# Exploring an antibody interface with a blue copper domain protein

The target was a blue (type 1) copper domain-containing protein.

Target sequence: MQRSTKVTLAAVLFSSVLAACGGSSASESVVIPDTVGLEVHAVSGLKFDASSYTATAGDIEVAYVNEDSIRHTLVVVEGDTKVGSFELKVNKSGDVDLGTINLPAGNYVLLCTVPGHQNMKADLTVK

Starting antibody Fv, numbered sequentially along each chain: VH: QVQLVQSGAEVKKPGASVKVSCKASGYTFTLYLMHWVRQAPGQGLEWMGYIDPESGNTKYNEKFKGKATMTSDTSASTAYMELSSLRSDDTAVYYCARSRKTRPTFTYWGQGTTVTVSS VL: DIVMTQSPSTLSASVGDRVTITCKASQSIRSKLAWYQQKPGKAPKLLISDASIRRSGVPSRFSGSGSGTEFTLTISSLQPDDFATYFCQQYESLPLTFGQGTKLEIK

Predicted structure:
């Protein structure tokens, strides 16, 4: 059951949708559920916000947050094999993507798959 | 549902010690840090330190080094904080709070333990 | 240690008001800033992390902004449930430090 839900961080959206009424810019609200078991941030320098992460085995809710200005992805790898179809994508600063991955206990790697980002990785220990 | 349940209120005399417990449930205890935060009456919040229950490693706010000792019992999913050589200005509410190992923000808190030091 | 200074210390406001609370760090904390709400006799509740990310179950009238050294928490239309004390917290470096608090009182 790998599904992702894209939640855009509240960057101040410019007023292009304000139309003729002269209202204010609307920003999308960003909410990270408290049930998230793994929260990963892409940061400047083509890296994640930590070199290692932990999660509880089973269905893991994952939040991916973009603190960088360019797009990033997040996949889970076991050995040389990508786990299922799980992929989270964030395109601009402030983007949040949500998804769920089922992982048995084990050692995994988090990777960004954007070309040129091949050193953007971190360890994931699932217990 | 994550819960942190702390031991009950304590009244102590100056010079005594107190050990506050924080029993965790609803998550894998060793995957998160347990922090202690104090709040003196009518005052703000002060971070005291944390323990990593997986390794037993601790980090203390320098202000509380020698005053506070943080331990945990992984088989009981319980964190402890002992305060030694109590003084009247140790009177406060003491909270345990859980964080991810990578992001020390506090989504889940214990209910607080009031420690009163009076002669 | 990074000193967090909140202003104002006390704020009187009416239901329906827009209020803003500020938090200033003594050095850059990037966006490693959280906001908490605390009601008397209760533990703090996390409202905002990363300066601007609202947490689950927090009403949409709460928003945070800022980076570097200056941060704001805004309540767009004050409700009776919002009268509480608010704290900012930096988590750029240890020791973790909180602002001194802002008590939001009913006018």
């Amino acid at each position: 059951m790998q599904r992702s839900t894209k939640v855009t961080l509240a960057a101040v959206l410019f007023s292009s949708v304000l139309a003729a009424c002269g209202g204010s810019s609307a920003s999308e609200s960003v909410v990270i559920p408290d049930t998230v078991g793994l929260e990963v941030h892409a940061v400047s320098g083509l890296k994640f916000d930590a070199s290692s992460y932990t999660a509880t085995a089973g269905d893991i809710e994952v939040a991916y947050v973009n603190e960088d200005s360019i797009r990033h992805t997040l996949v889970v790898v076991e050995g040389d094999t990508k786990v299922g179809s799980f992929e989270l994508k964030v395109n601009k600063s402030g983007d949040v993507d949500l998804g769920t991955i089922n992982l048995p206990a084990g050692n995994y790697v988090l990777l960004c798959t954007v070309p040129g980002h091949q050193n953007m990785k971190a360890d994931l220990t699932v217990k | 549902q994550v819960q942190l349940v702390q031991s009950g209120a304590e009244v102590k005399k100056p010079g005594a010690s107190v050990k506050v417990s924080c029993k965790a449930s609803g998550y894998t205890f060793t995957l998160y840090l347990m922090h202690w935060v104090r709040q003196a009456p009518g005052q703000g919040l002060e971070w005291m330190g944390y323990i990593d229950p997986e390794s037993g490693n601790t980090k203390y706010n320098e202000k509380f080094k020698g005053k506070a000792t943080m331990t945990s019992d992984t088989s009981a999913s319980t964190a402890y904080m002992e305060l030694s050589s109590l003084r009247s200005d140790d009177t406060a509410v003491y909270y345990c709070a859980r964080s991810r190992k990578t992001r020390p923000t506090f989504t889940y808190w214990g209910q607080g333990t009031t420690v009163t030091v009076s002669s | 240690d990074i000193v967090m200074t909140q202003s104002p210390s006390t704020l009187s406001a009416s239901v329906g008001d827009r209020v803003t609370i500020t938090c200033k760090a003594s050095q850059s904390i990037r966006s490693k800033l959280a906001w908490y709400q605390q009601k008397p006799g209760k533990a703090p509740k996390l409202l905002i992390s990363d300066a601007s990310i609202r947490r689950s179950g927090v009403p949409s009238r709460f928003s945070g902004s800022g980076s570097g050294t200056e941060f704001t928490l805004t309540i767009s239309s004050l409700q009776p449930d919002d009268f509480a004390t608010y704290f900012c917290q930096q988590y750029e470096s240890l020791p973790l430090t909180f602002g001194q608090g802002t008590k939001l009182e009913i006018k």

All structures and binding outcomes described here were predicted by computation, and none was measured in an assay.

## The CDR-H3 arginines

Round 1 tried heavy-chain R100H, which was predicted to be a strongly affinity-reducing change. In the starting design, the first incumbent, Arg100 formed a salt bridge with target Glu39, lay against that residue and Val36, and hydrogen-bonded to the target backbone at Val36 and Gly37. The variant could not be placed reliably on the target. Histidine is shorter and mostly uncharged, so it probably could not serve both the backbone and the acid.

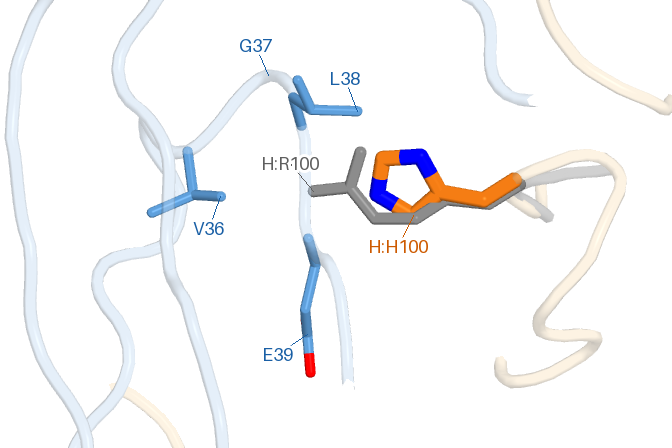
Heavy-chain R100H near target Val36, Gly37 and Glu39, with the old side chain gray, the new one orange and target residues blue. Only one of the repeated predictions is pictured each time, with dashes for its possible hydrogen bonds; the discussion ignores those that don't recur across predictions.

Introduced in round 2, heavy-chain R103T gave a compromised predicted affinity. Arg103 had paired with target Asp49 and Glu67, hydrogen-bonded to His41, and rested against Glu39 and His41. No dependable complex emerged with threonine, whose short, neutral side chain seemed unlikely to span two acids.

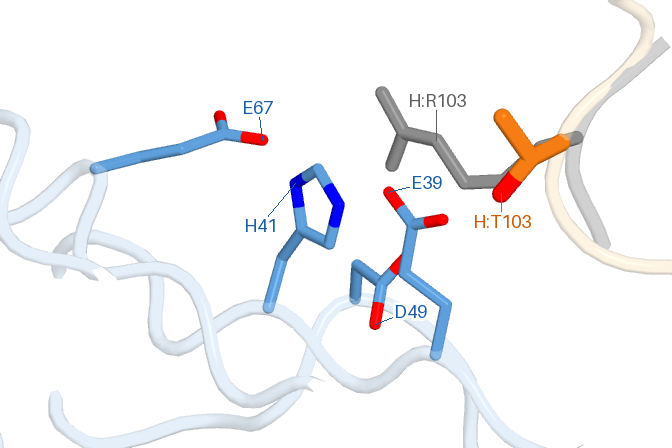
Heavy-chain R103T with target Glu39, His41, Asp49 and Glu67.

## CDR-L2 and the CDR1 loops

With light-chain S56W in round 3, the antibody was expected to bind far worse. Ser56 had touched target Pro33 and shared a backbone-to-backbone hydrogen bond with target Ile32. Such a bond holds two main chains close together, which may have left little room for tryptophan, although the variant's placement was too uncertain to confirm this.

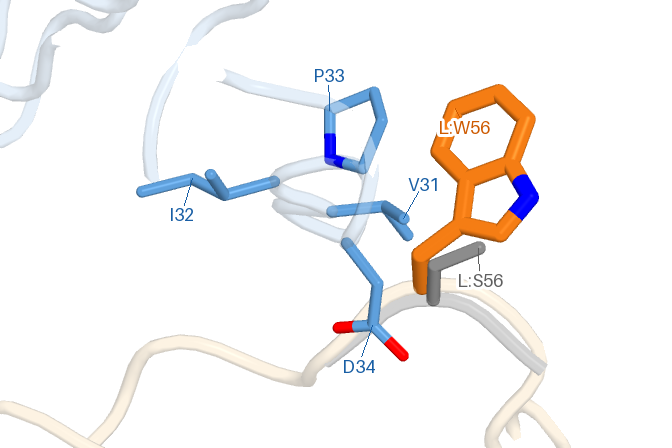
Light-chain S56W, laid onto the earlier design's pose, with target Ile32 and Pro33.

In round 4, light-chain R55I was also predicted to make the antibody bind much worse. Arg55 had done two jobs, lying against target Ile32 and forming a salt bridge with target Glu39. Isoleucine could in principle supply the packing but not the charge, and the variant had no well-defined binding mode.

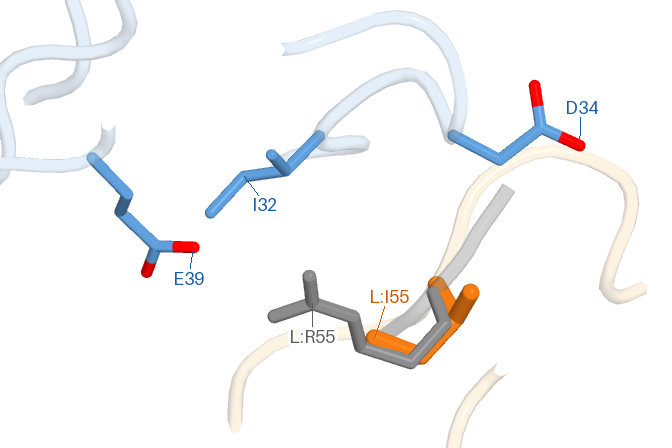
Light-chain R55I with target Ile32, Asp34 and Glu39.

Heavy-chain L31D, in round 5, made the modelled binder far inferior to the incumbent. Leu31 had nestled against a target strand at Thr54, Ala55 and Thr56, whereas the aspartate variant could not be positioned with confidence. The swap probably removed useful nonpolar surface and added a charge that was costly to shield from water.

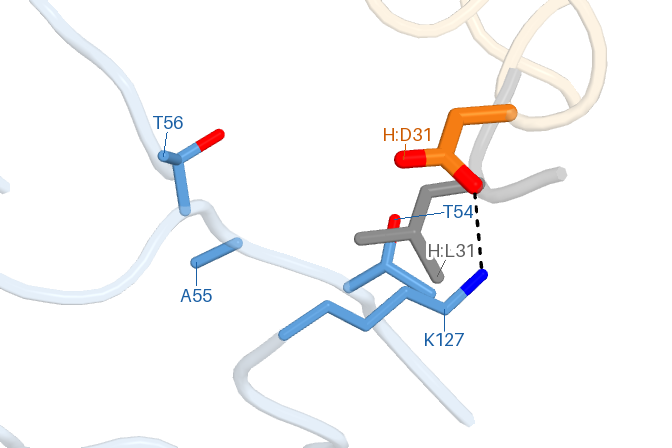
Heavy-chain L31D with target Thr54, Ala55, Thr56 and Lys127.

In round 6, light-chain K32R raised predicted binding, and this design became the incumbent. Both lysine and arginine formed a salt bridge with target Glu67, so the contacts alone did not explain the gain. Arginine's longer reach and flat guanidinium group may have met the carboxylate at a better angle.

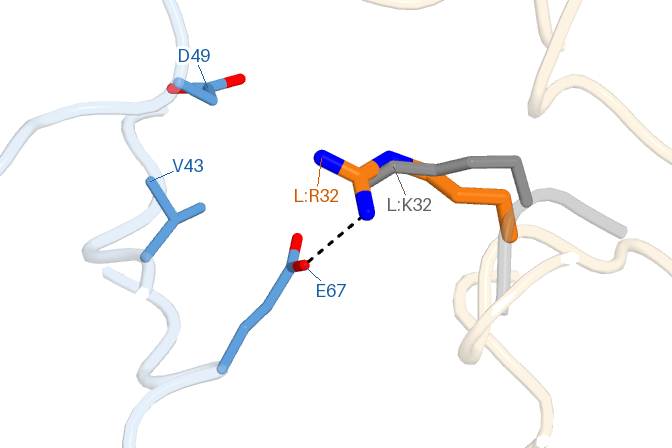
Light-chain K32R with target Val43, Asp49 and Glu67.

Round 7 made heavy-chain L31S in the new incumbent, a swap computed to be sharply affinity-reducing. Where leucine had covered target Thr54 through Thr56, serine only grazed Thr54. Because serine is neutral, this suggested that lost packing was damaging even without an added charge.

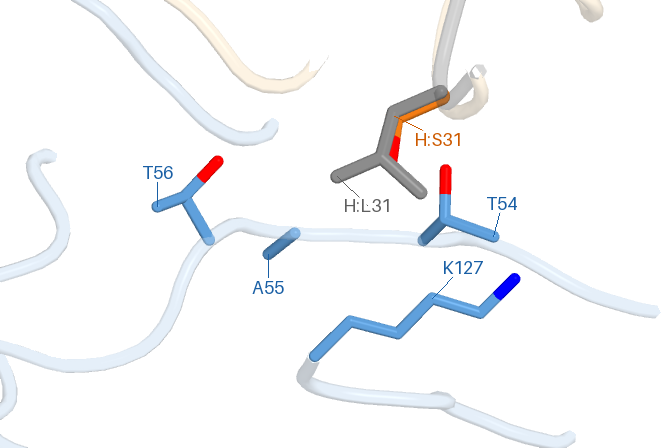
Heavy-chain L31S with target Thr54, Ala55, Thr56 and Lys127.

Introduced in round 8, heavy-chain L31E left predicted affinity badly compromised. Glutamate still rested on target Ala55 and made a hydrogen bond to Thr56, but it lacked leucine's broader packing along the strand. Taken with aspartate and serine, it pointed to a need for hydrophobic contact that a new hydrogen bond did not replace.

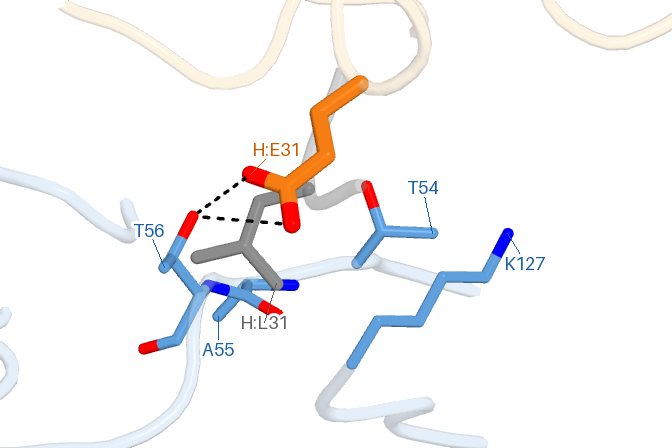
Heavy-chain L31E with target Thr54, Ala55, Thr56 and Lys127.

## Along CDR-H3

Round 9 brought heavy-chain Y108L, and computed affinity worsened. In the incumbent, Tyr108 hydrogen-bonded to the backbone of target Asp34. Leucine, whose side chain cannot make such a bond, kept no consistent contact with the target. Neighbouring heavy-chain Thr107 also lost its packing against Asp34, so the effect extended beyond the swapped residue.

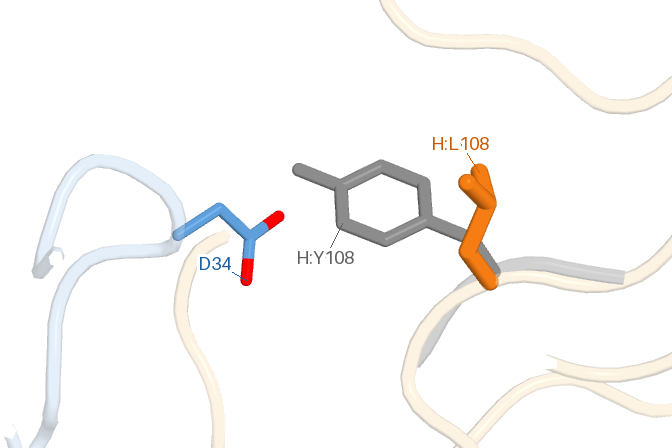
Heavy-chain Y108L with target Asp34.

When heavy-chain R103T was made again in round 10, now alongside light-chain Arg32, the antibody was expected to bind far worse than the incumbent. Threonine merely brushed target His41 and Asp49. Arginine's salt bridges to Asp49 and Glu67 were gone, as was its hydrogen bond to His41.

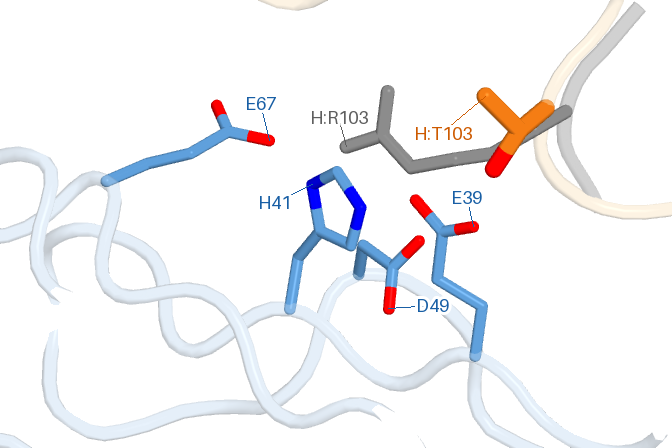
Heavy-chain R103T with target Glu39, His41, Asp49 and Glu67.

Heavy-chain R103S, in round 11, made the binder inferior to the incumbent in the predictions. Serine likewise gave up arginine's bonds and scarcely reached target His41 and Asp49. Its heavy-chain neighbours took up Asp49, Arg100 through a salt bridge and Thr102 through a hydrogen bond. However, Arg100 lost its hold on target Val36, and heavy-chain Leu31 no longer packed against target Thr56. The rearrangement apparently offered incomplete compensation.

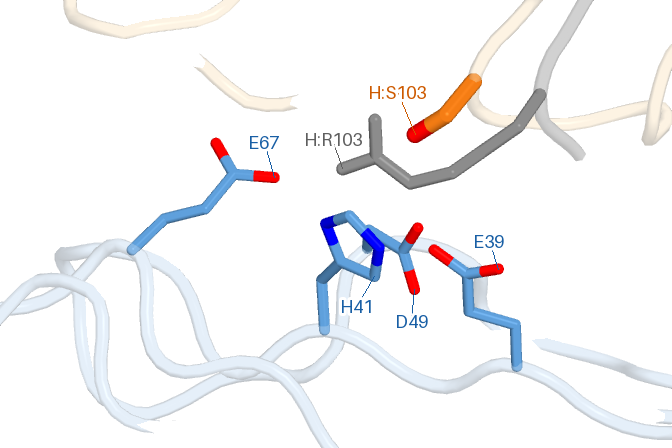
Heavy-chain R103S with target Glu39, His41, Asp49 and Glu67.

In round 12, heavy-chain R103N lowered modelled binding. Asparagine offered a hydrogen bond to target Asp49 in place of arginine's network. Light-chain Arg54 gained a hydrogen bond to target Ser29, but heavy-chain Arg100 let go of target Val36, and heavy-chain Thr102 lost its packing with target Tyr53. Every replacement tried for Arg103 was shorter and neutral, so reach, charge or both probably mattered.

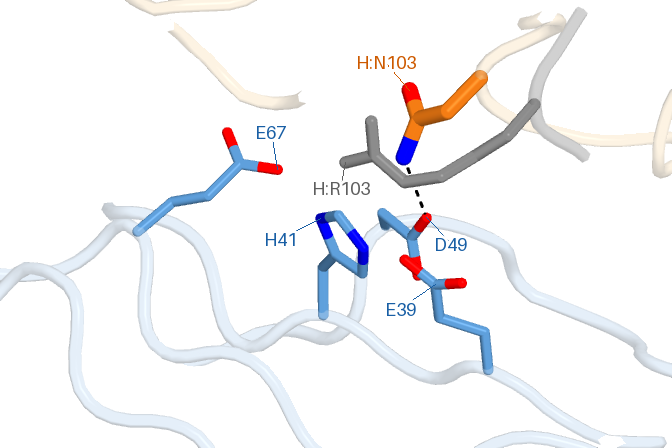
Heavy-chain R103N with target Glu39, His41, Asp49 and Glu67.

## The light-chain face

Round 13 tried light-chain R55Q, predicted to be a strongly affinity-reducing change. In this incumbent, Arg55 lay against target Ile32 without the Glu39 salt bridge seen at the start, and the glutamine variant gave no trustworthy complex. That contact alone hardly explained so large a loss. Since isoleucine had also fared poorly, positive charge near the target's acids may have been important.

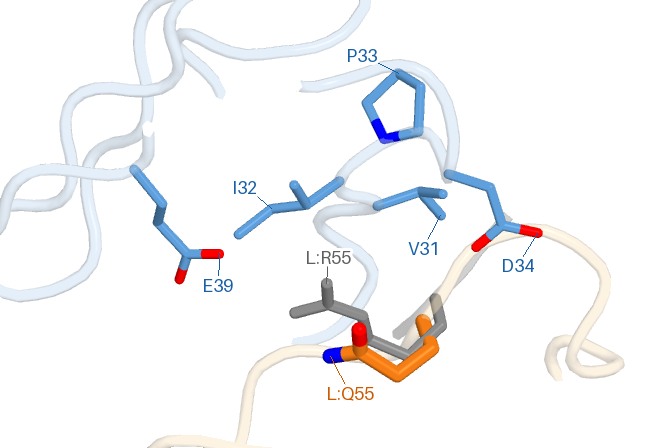
Light-chain R55Q with target Ile32, Asp34 and Glu39.

Introduced in round 14, light-chain R32W gave a severely compromised computed affinity. Arg32 had paired with target Glu67, while the variant could not be reliably seated. A bulky, neutral indole cannot form a salt bridge, which fitted a preference for a flexible, positive side chain here.

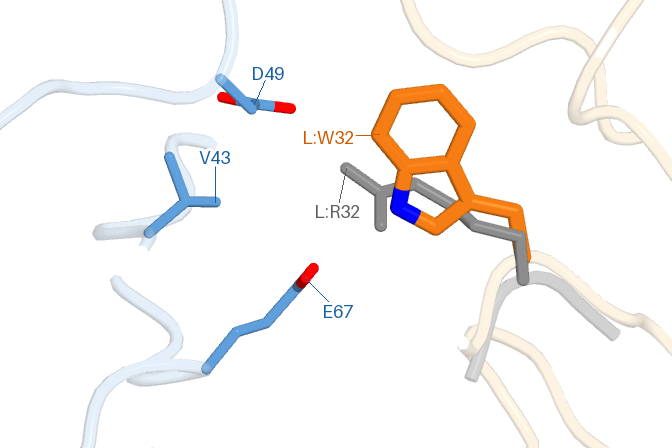
Light-chain R32W with target Val43, Asp49 and Glu67.

Round 15 brought light-chain S56G, and predicted affinity improved, so the swap joined K32R in the incumbent. Glycine kept the main-chain hydrogen bond with target Ile32 while giving up serine's contact with Pro33. No new contact accounted for the gain. Considering the tryptophan result, a smaller or more flexible residue may have let the backbones meet with less strain.

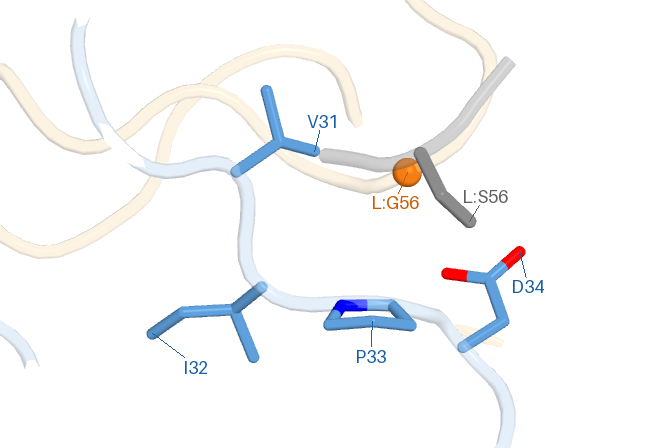
Light-chain S56G with target Val31, Ile32, Pro33 and Asp34.

With light-chain D50R in round 16, the antibody was expected to bind much worse. Asp50 had sat near the like charges of target Glu39 and Glu67, and arginine did pack against Glu67 and form a salt bridge with it. Yet heavy-chain Arg103 switched from target Glu67 to Glu39, while heavy-chain Arg100 lost its own Glu39 bridge and its packing with target Val36. Removing an apparent repulsion seemed to have upset a more valuable network.

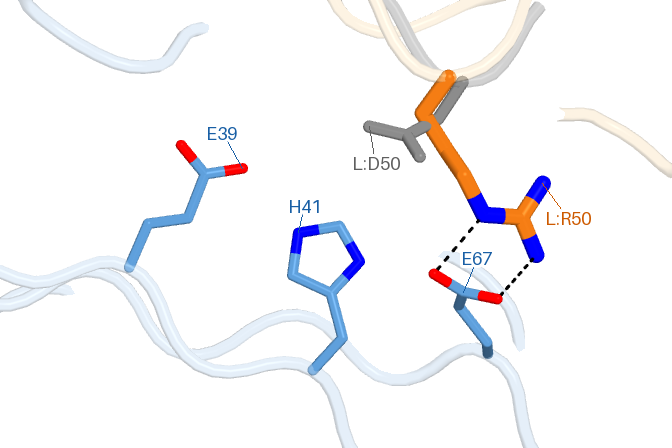
Light-chain D50R with target Glu39, His41 and Glu67.

## The interface as a whole

The best design carried light-chain K32R/S56G. It was predicted to bind far better than the start, with a confidently modelled interface.

Final sequence: VH: QVQLVQSGAEVKKPGASVKVSCKASGYTFTLYLMHWVRQAPGQGLEWMGYIDPESGNTKYNEKFKGKATMTSDTSASTAYMELSSLRSDDTAVYYCARSRKTRPTFTYWGQGTTVTVSS VL: DIVMTQSPSTLSASVGDRVTITCKASQSIRSRLAWYQQKPGKAPKLLISDASIRRGGVPSRFSGSGSGTEFTLTISSLQPDDFATYFCQQYESLPLTFGQGTKLEIK

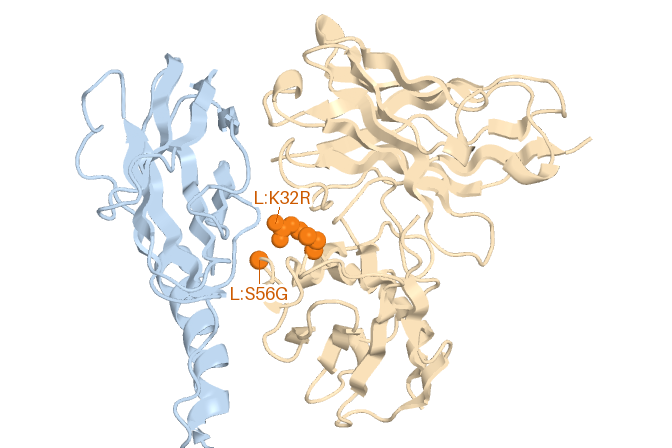
The final complex, with the target pale blue, the binder pale orange and the side chains changed by light-chain K32R/S56G as orange spheres.

The predictions favored long, positive side chains facing the target's acids: heavy-chain Arg100 and light-chain Arg55 at Glu39, heavy-chain Arg103 at Asp49 and Glu67, and light-chain Arg32 at Glu67. They also favored hydrophobic leucine at heavy-chain position 31 against the target's Thr54 to Thr56 strand, hydrogen-bonding tyrosine at heavy-chain position 108, and glycine at light-chain position 56, where the backbones met.

They argued against shortening or neutralizing those arginines, making heavy-chain position 31 polar, or adding bulk at light-chain position 56. They also preferred aspartate to arginine at light-chain position 50, suggesting that even on this acidic surface, a new positive charge should not compete for partners already engaged.